The target is the mycofactocin system protein MftB from an unclassified Sanguibacter, possibly a single domain of it: MSYVLNPSLEIVEAEGGGIALDKKSGAYLQLNPLGFTVLQAMIDGRSLAEIHDDLVQEFPEQAGRIGADLDALEQDLLARSVVKKARR

The starting binder is a 126-residue nanobody: QVQLQESGGGLVAAGGSLRLSCAASGNISSIIFIGWYRQAPGKERELVASIIGGVLTNYADSVKGRFTISRDNAKNTVYLAMASLKPEDTAVYYCAADVRYSGGFFGIVDGEYDYWGQGTQVTVSS

Here is the predicted structure of the unmutated complex.
Amino acid sequence: MSYVLNPSLEIVEAEGGGIALDKKSGAYLQLNPLGFTVLQAMIDGRSLAEIHDDLVQEFPEQAGRIGADLDALEQDLLARSVVKKARR
Amino acid sequence: QVQLQESGGGLVAAGGSLRLSCAASGNISSIIFIGWYRQAPGKERELVASIIGGVLTNYADSVKGRFTISRDNAKNTVYLAMASLKPEDTAVYYCAADVRYSGGFFGIVDGEYDYWGQGTQVTVSS
């Protein structure tokens, strides 16, 4: 499963995280550093399973929460229309 | 805490120019997003222009090519240069700021302009 960024949005890395700006409405979202890193990885074509494995390796003390937290982030990004699911 | 103060409004003939200033004070290192909004009588407040991190700008379609947002880091001030003004640009102009979100493991929040100035009136006569 892969994701594409909503074409109405522009994303930019900002100190301490990232911003997703809807250029049509002017509405925007703030993402903290890890949230923005995950968003970038998703739109770069990496699967949630790959992202999960990378995060467990980087943050082994958080391993027990990463799967659920990634699922929640994906659901939030889809619900807010930040990303759309793409065909393989 | 962040305080914002707008200045530079006034009465100007159509076709004229004004430059609005938004001076920021307080915990200014936390500011990630600054925008200019306007509200005309009987209308909803609308985004006019915004600047993220000093580099990414966005403009409402109605002002593109006429308005320019910029930032002077030395003075902690954001400007809105308005050219080719039209009577339709008549409004109270507000500066608003949002601060960096740092909570949570995978944190995502709606942008909310937590800090607003008091507004400055721009009136464009025909």
């Amino acid at each position: 499963m892969s994701y594409v960024l909503n074409p109405s949005l522009e994303i930019v890395e900002a100190e301490g995280g990232g911003i997703a700006l809807d250029k049509k409405s002017g509405a925007y979202l703030q993402l903290n550093p890890l949230g923005f890193t995950v968003l970038q990885a998703m739109i770069d074509g990496r699967s949630l399973a790959e992202i999960h494995d990378d995060l467990v390796q980087e943050f082994p003390e958080q391993a027990g929460r990463i799967g659920a937290d990634l699922d929640a982030l994906e659901q939030d990004l889809l619900a807010r229309s930040v990303v759309k699911k793409a065909r393989r | 805490q962040v305080q914002l103060q707008e200045s530079g409004g006034g009465l100007v003939a159509a076709g004229g120019s004004l430059r609005l200033s938004c001076a920021a004070s307080g915990n200014i290192s936390s500011i990630i997003f600054i925008g200019w909004y306007r509200q005309a009588p009987g209308k909803e407040r609308e985004l006019v222009a915004s600047i993220i991190g000093g580099v990414l700008t966005n403009y409402a379609d109605s002002v593109k090519g006429r308005f320019t947002i910029s930032r002077d880091n030395a003075k902690n001030t954001v400007y809105l240069a308005m050219a080719s003004l039209k009577p339709e640009d008549t409004a109270v102009y507000y500066c608003a700021a949002d601060v960096r979100y740092s909570g949570g493991f995978f944190g995502i929040v709606d942008g909310e302009y937590d800090y607003w100035g008091q507004g400055t009136q721009v009136t464009v006569s025909s």

The site on MftB combines strand residues, including V12, L21 and Y28 to L31, with loops around E15, K23 and N32 and helical residues between L34 and R80. Numbering runs sequentially along each chain and follows no antibody scheme. All structures and outcomes here are computed predictions, untested by experiment. The first baseline is the starting nanobody, which cannot be placed reliably on the target.

## Variant 1: positions 58 and 111

Two substitutions are made, N to G at position 58 in CDR2 and G to R at position 111 in CDR3, and predicted binding declines. Neither design docks convincingly, so no contact explains the difference.

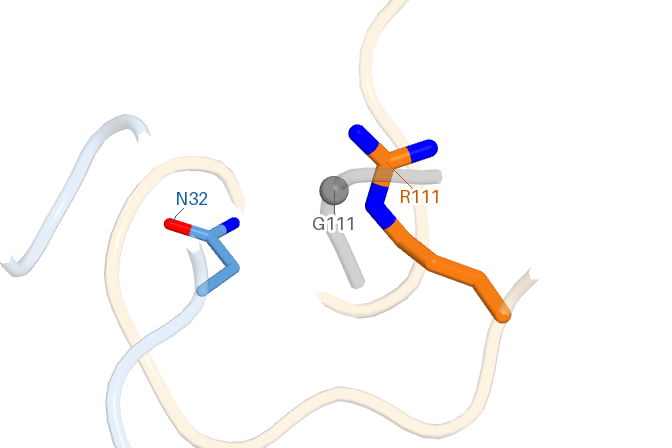
G to R at position 111 near target N32, with the old binder overlaid on the new pose, the old side chain gray, the new one orange and target residues blue. Only one of the repeated predictions is pictured each time, with dashes for its possible hydrogen bonds; only those that persist from model to model count as bonds in the text.

## Variant 2: position 101

By the model's reckoning, Y to E at position 101 in CDR3 gives about as good a binder as the baseline. The acidic side chain leaves the pose unresolved and is not kept.

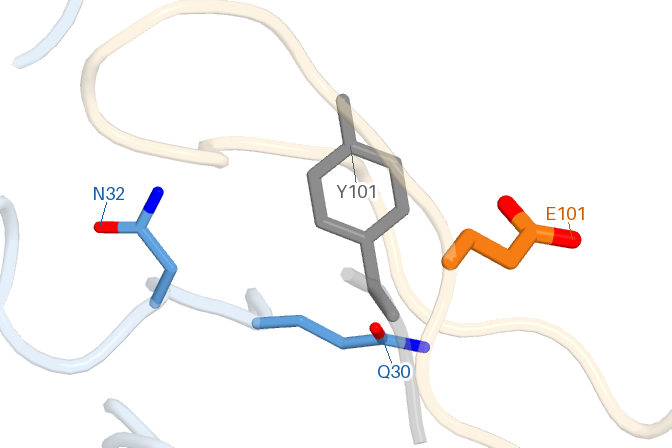
Y to E at position 101, with target Q30 and N32.

## Variant 3: positions 98 and 105

Together, D to Q at position 98 and F to W at position 105 produce weaker predicted binding. One removes a charge from CDR3 and the other enlarges a ring, but placement remains too uncertain to interpret either.

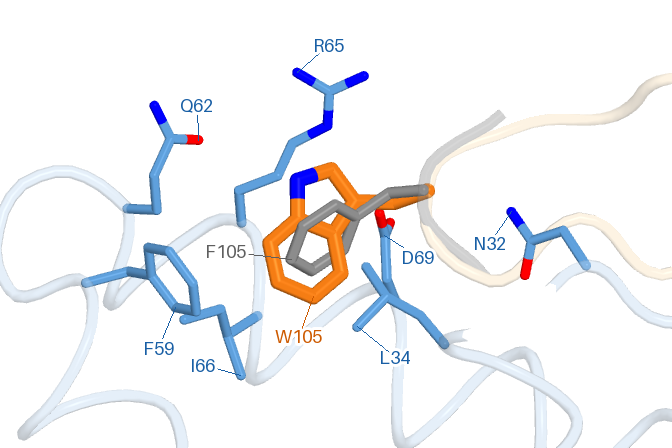
F to W at position 105, with target L34, F59, I66 and D69.

## Variant 4: position 105

With F to S at position 105, binding is predicted to be looser than the baseline's. Losing a large hydrophobic group may be the cause, though there is still no dependable pose to consult.

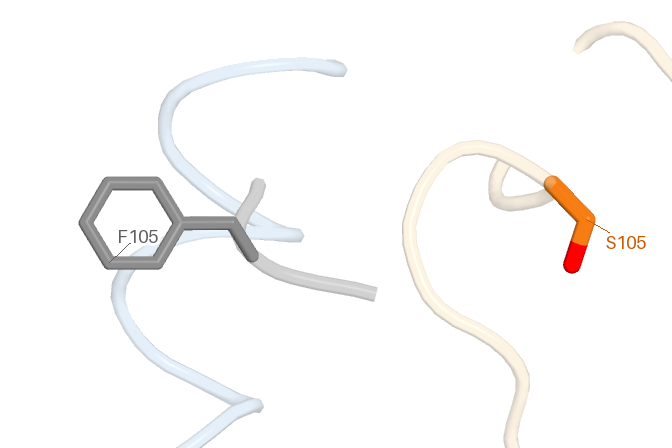
F to S at position 105, with the old binder overlaid on the new pose and no target residue near enough to draw.

## Variant 5: position 101

The substitution is Y to R at position 101, and predicted binding improves. A credible pose emerges, in which the backbone of R101 hydrogen-bonds to target Q30. Since glutamate brought no gain, positive charge may suit this acidic target, but a backbone bond does not explain the preference. R101 enters the baseline.

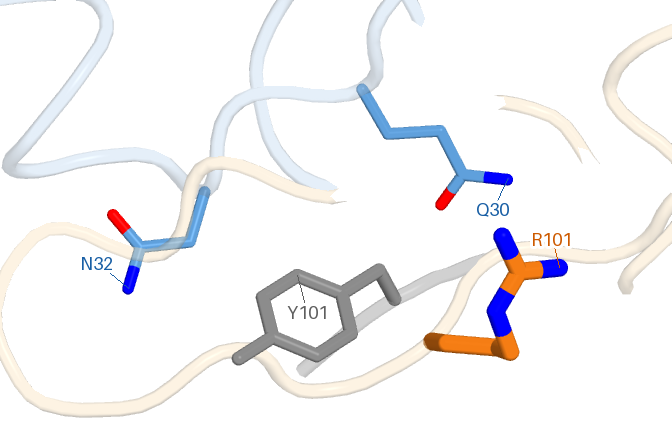
Y to R at position 101, with target Q30 and N32.

## Variant 6: position 100

The model rates R to N at position 100 in CDR3 a far weaker binder. In the baseline, R100 hydrogen-bonds to the backbone of target E15 and L31 and lies against G16. Asparagine is probably too short to make these bonds, and the pose becomes uncertain again.

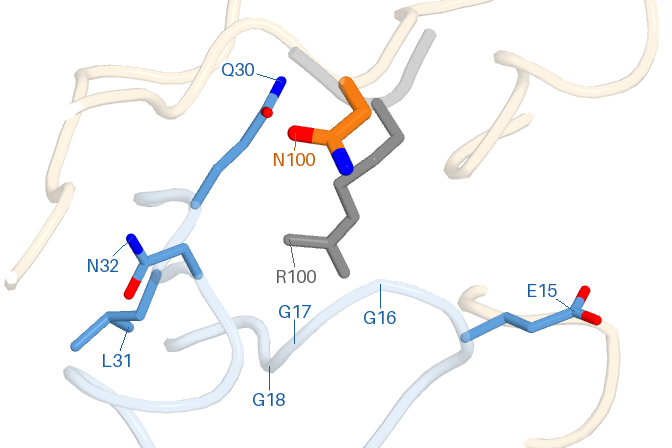
R to N at position 100, with target E15, G16 and L31.

## Variant 7: positions 100 and 109

Combining R to Y at position 100 with V to L at position 109 yields much weaker predicted binding. Baseline V109 rests on target Q30 and pairs with it backbone to backbone, whereas the variant has no reliable placement. Losing R100 could suffice, leaving the effect of L109 unknown.

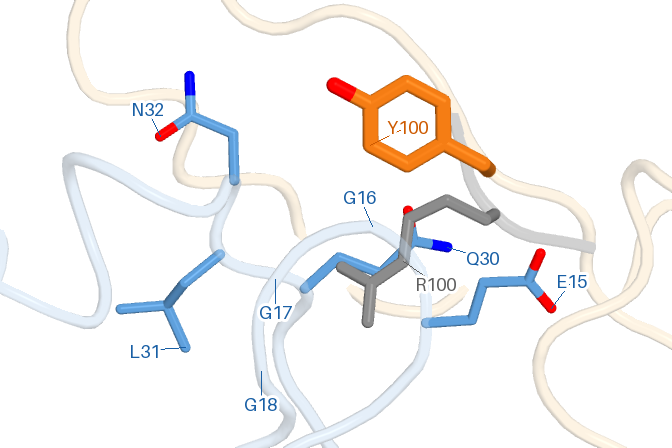
R to Y at position 100, with target E15, G16 and L31.

## Variant 8: positions 58 and 108

With N to Y at position 58 and I to L at position 108, binding is expected to be far tighter. N58 touches target L21 and K23, and the larger tyrosine extends that contact to S25 and G26. In CDR3, L108 meets the same target residues as isoleucine: L31, L73, L77 and R80.

Elsewhere, binder V55 reaches target V12 and F105 reaches D69, while a backbone bond from F106 to target N32 replaces those from G104 and G107. This comparison cannot divide the credit, and both substitutions are carried forward.

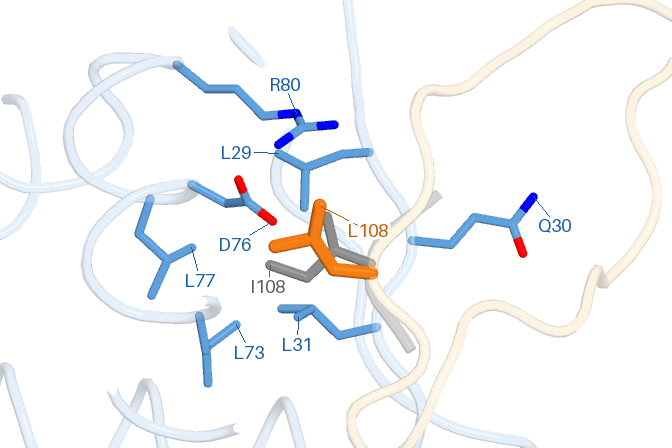
I to L at position 108, with target L31, L73, L77 and R80.

## Variant 9: positions 101 and 111

The changes are R to K at position 101 and G to L at position 111, and predicted binding falls sharply. Both positions keep their backbone bonds, to target Q30 and Y28 respectively. L111 adds contact with target Y28, L29 and Q30, but binder I32, V55 and D98 lose their packing against Q30, V12 and Y28 respectively. The leucine may crowd the interface, although lysine could also contribute.

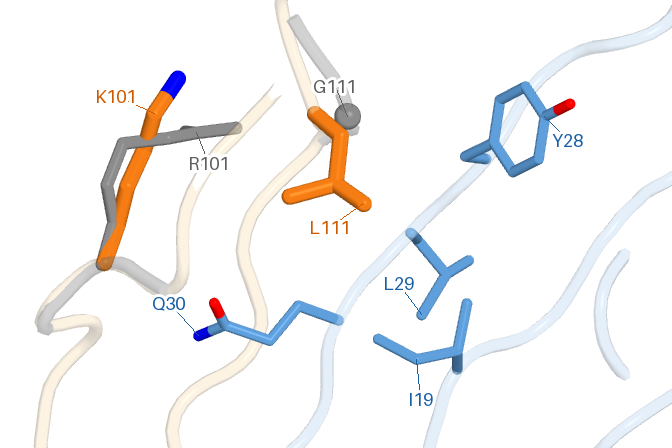
G to L at position 111 and R to K at position 101, with target Y28, L29 and Q30.

## Variant 10: position 33

As modelled, F to A at position 33 in CDR1 makes a far stronger binder. Alanine still touches target Y28, as phenylalanine did, while binder L47 and L108 lose contact with target G26 and R80 respectively. These contacts do not explain the gain, though removing a bulky ring may let Y28 settle more comfortably. A33 joins the baseline.

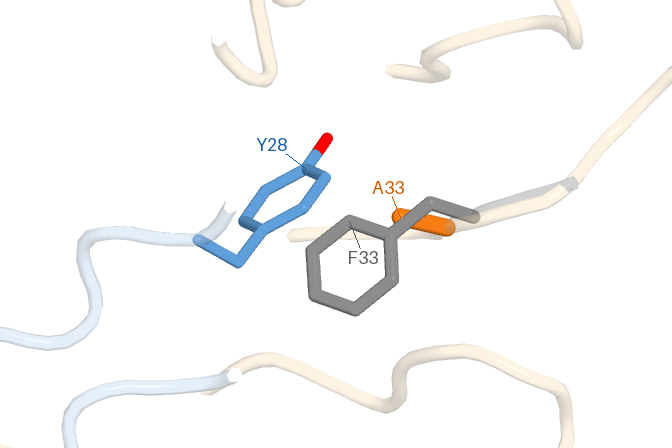
F to A at position 33, with target Y28.

## Variant 11: position 111

On its own, G to I at position 111 produces much weaker predicted binding. The backbone bond to target Y28 survives, and isoleucine adds side-chain contact there. However, binder Y113 leaves Y28, L108 leaves L77, and R101 loses its bond to Q30. Together with the arginine and leucine variants, this suggests there is little room for a large side chain.

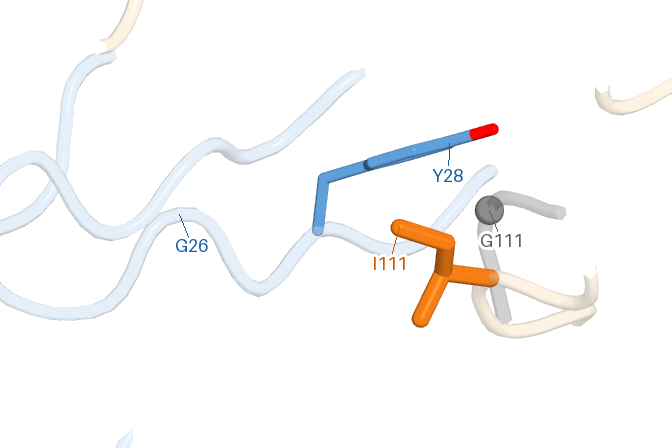
G to I at position 111, with target G26 and Y28.

## Variant 12: positions 52 and 105

With I to V at position 52 in CDR2 and F to L at position 105, predicted binding is about unchanged. V52 retains target I19 and Y28 but loses L21. L105 keeps the backbone bond to target N32 and contact with L34 and D69, giving up F59, Q62 and I66, while binder L56 gains target I11. Smaller hydrophobic residues thus seem tolerable in this pairing, but the baseline stands.

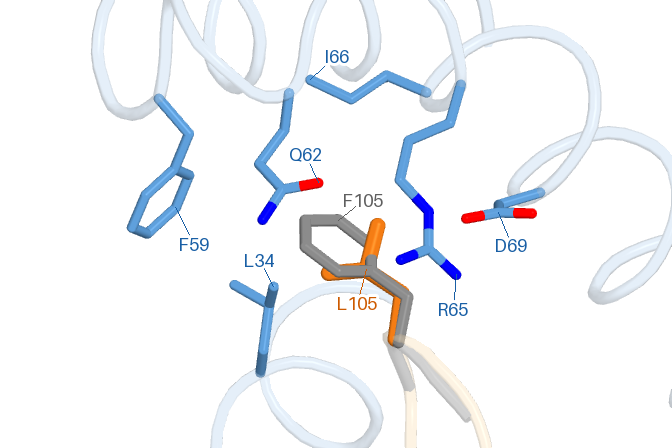
F to L at position 105, with target L34, F59, I66 and D69.

## Variant 13: position 58

The substitution Y to N at position 58 restores the starting residue, and predicted binding declines. Tyrosine covers target L21, K23, S25 and G26, whereas asparagine only grazes L21, K23 and G26. This isolates a benefit of Y58, plausibly from its broad ring lying over nonpolar atoms.

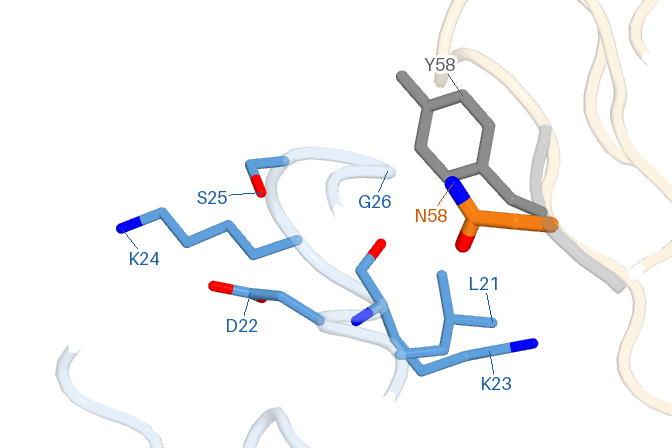
Y to N at position 58, with target L21, K23, S25 and G26.

## Variant 14: positions 105 and 108

The model judges F to D at position 105 with L to N at position 108 a far weaker binder. D105 trades phenylalanine's packing for a salt bridge to target R65, but sits near the like-charged D69. N108 hydrogen-bonds to target D76 and still touches L29 and L31, yet loses L73 and L77. Binder F106 also loses target L70 and its bond to N32. The new polar bonds apparently cannot repay the lost hydrophobic burial.

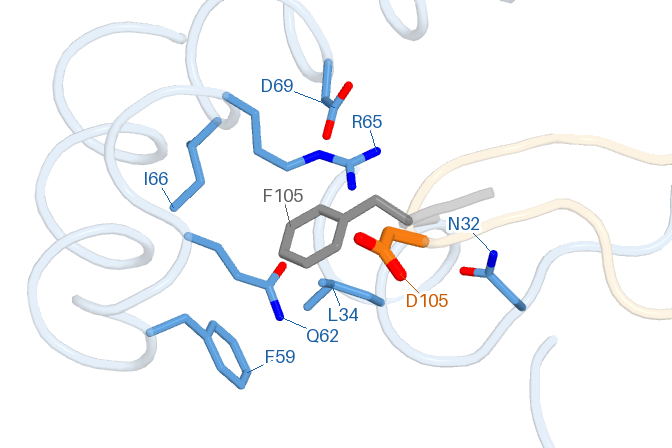
F to D at position 105, with target L34, F59, R65 and D69.

## Variant 15: positions 100 and 113

Pairing R to N at position 100 with Y to W at position 113 gives weaker predicted binding. R100 in this baseline bonds to the backbone of target E15 and G16, which asparagine merely brushes. W113 contacts target Y28 as tyrosine did, and binder D98 loses its hydrogen bond to Q30. The result again fits a need for arginine's reach, without isolating the tryptophan.

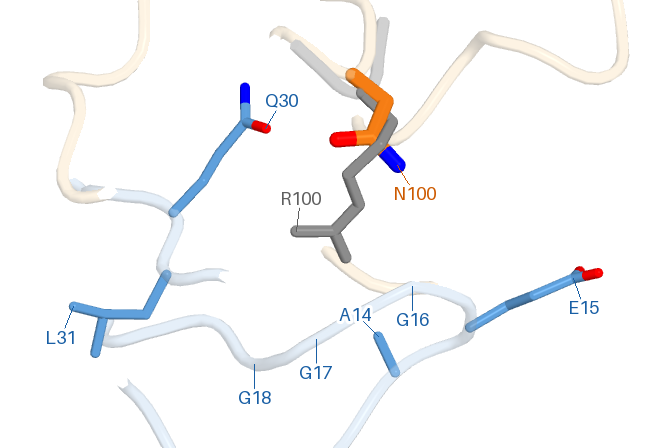
R to N at position 100, with target E15, G16 and Q30.

## Variant 16: position 106

With F to Y at position 106 in CDR3, binding is computed to be looser. Both residues pair with the backbone of target N32 and sit among L34, G35, V38, L55, D69, L70 and L73. The unchanged contacts offer no explanation, but burying a hydroxyl in this largely nonpolar pocket is probably costly.

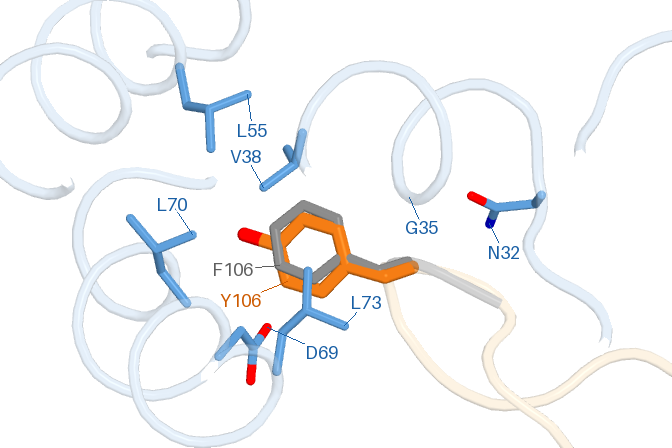
F to Y at position 106, with target V38, L55, L70 and L73.

## What the target favors

The best design is variant 10, with a confidently modelled interface and far better predicted binding than the start. It carries F to A at position 33, N to Y at position 58, Y to R at position 101 and I to L at position 108.

Its sequence is: QVQLQESGGGLVAAGGSLRLSCAASGNISSIIAIGWYRQAPGKERELVASIIGGVLTYYADSVKGRFTISRDNAKNTVYLAMASLKPEDTAVYYCAADVRRSGGFFGLVDGEYDYWGQGTQVTVSS

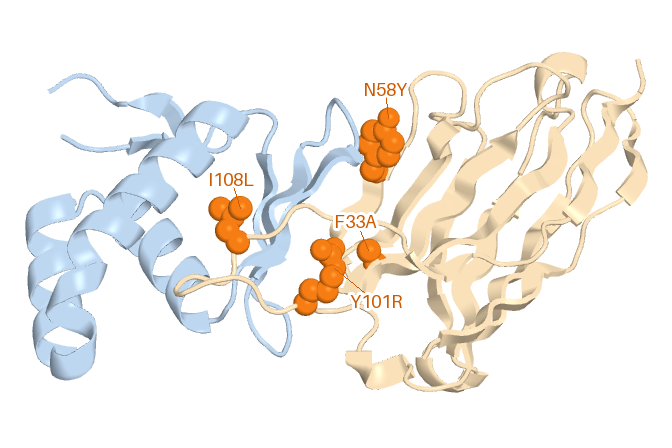
The final complex, with the target pale blue, the binder pale orange and side chains that differ from the start as orange spheres.

The predictions favor hydrophobic CDR3 side chains against the target's helices: phenylalanine at 106, leucine at 108, and phenylalanine or possibly leucine at 105. Alongside them, binder V109 and G111 pair with the backbone of target Q30 and Y28, D98 hydrogen-bonds to the same residues, and D110 forms a salt bridge with R80. Arginine is favored at 100, where it reaches the target's E15 loop, and at 101, for less clear reasons. In CDR2, tyrosine at 58 covers target L21 and the neighboring loop.

Around target Y28, the predictions favor small residues, alanine at 33 and glycine at 111. They argue against bulk at either position, replacing R100, adding a hydroxyl at 106, and making 105 and 108 polar together.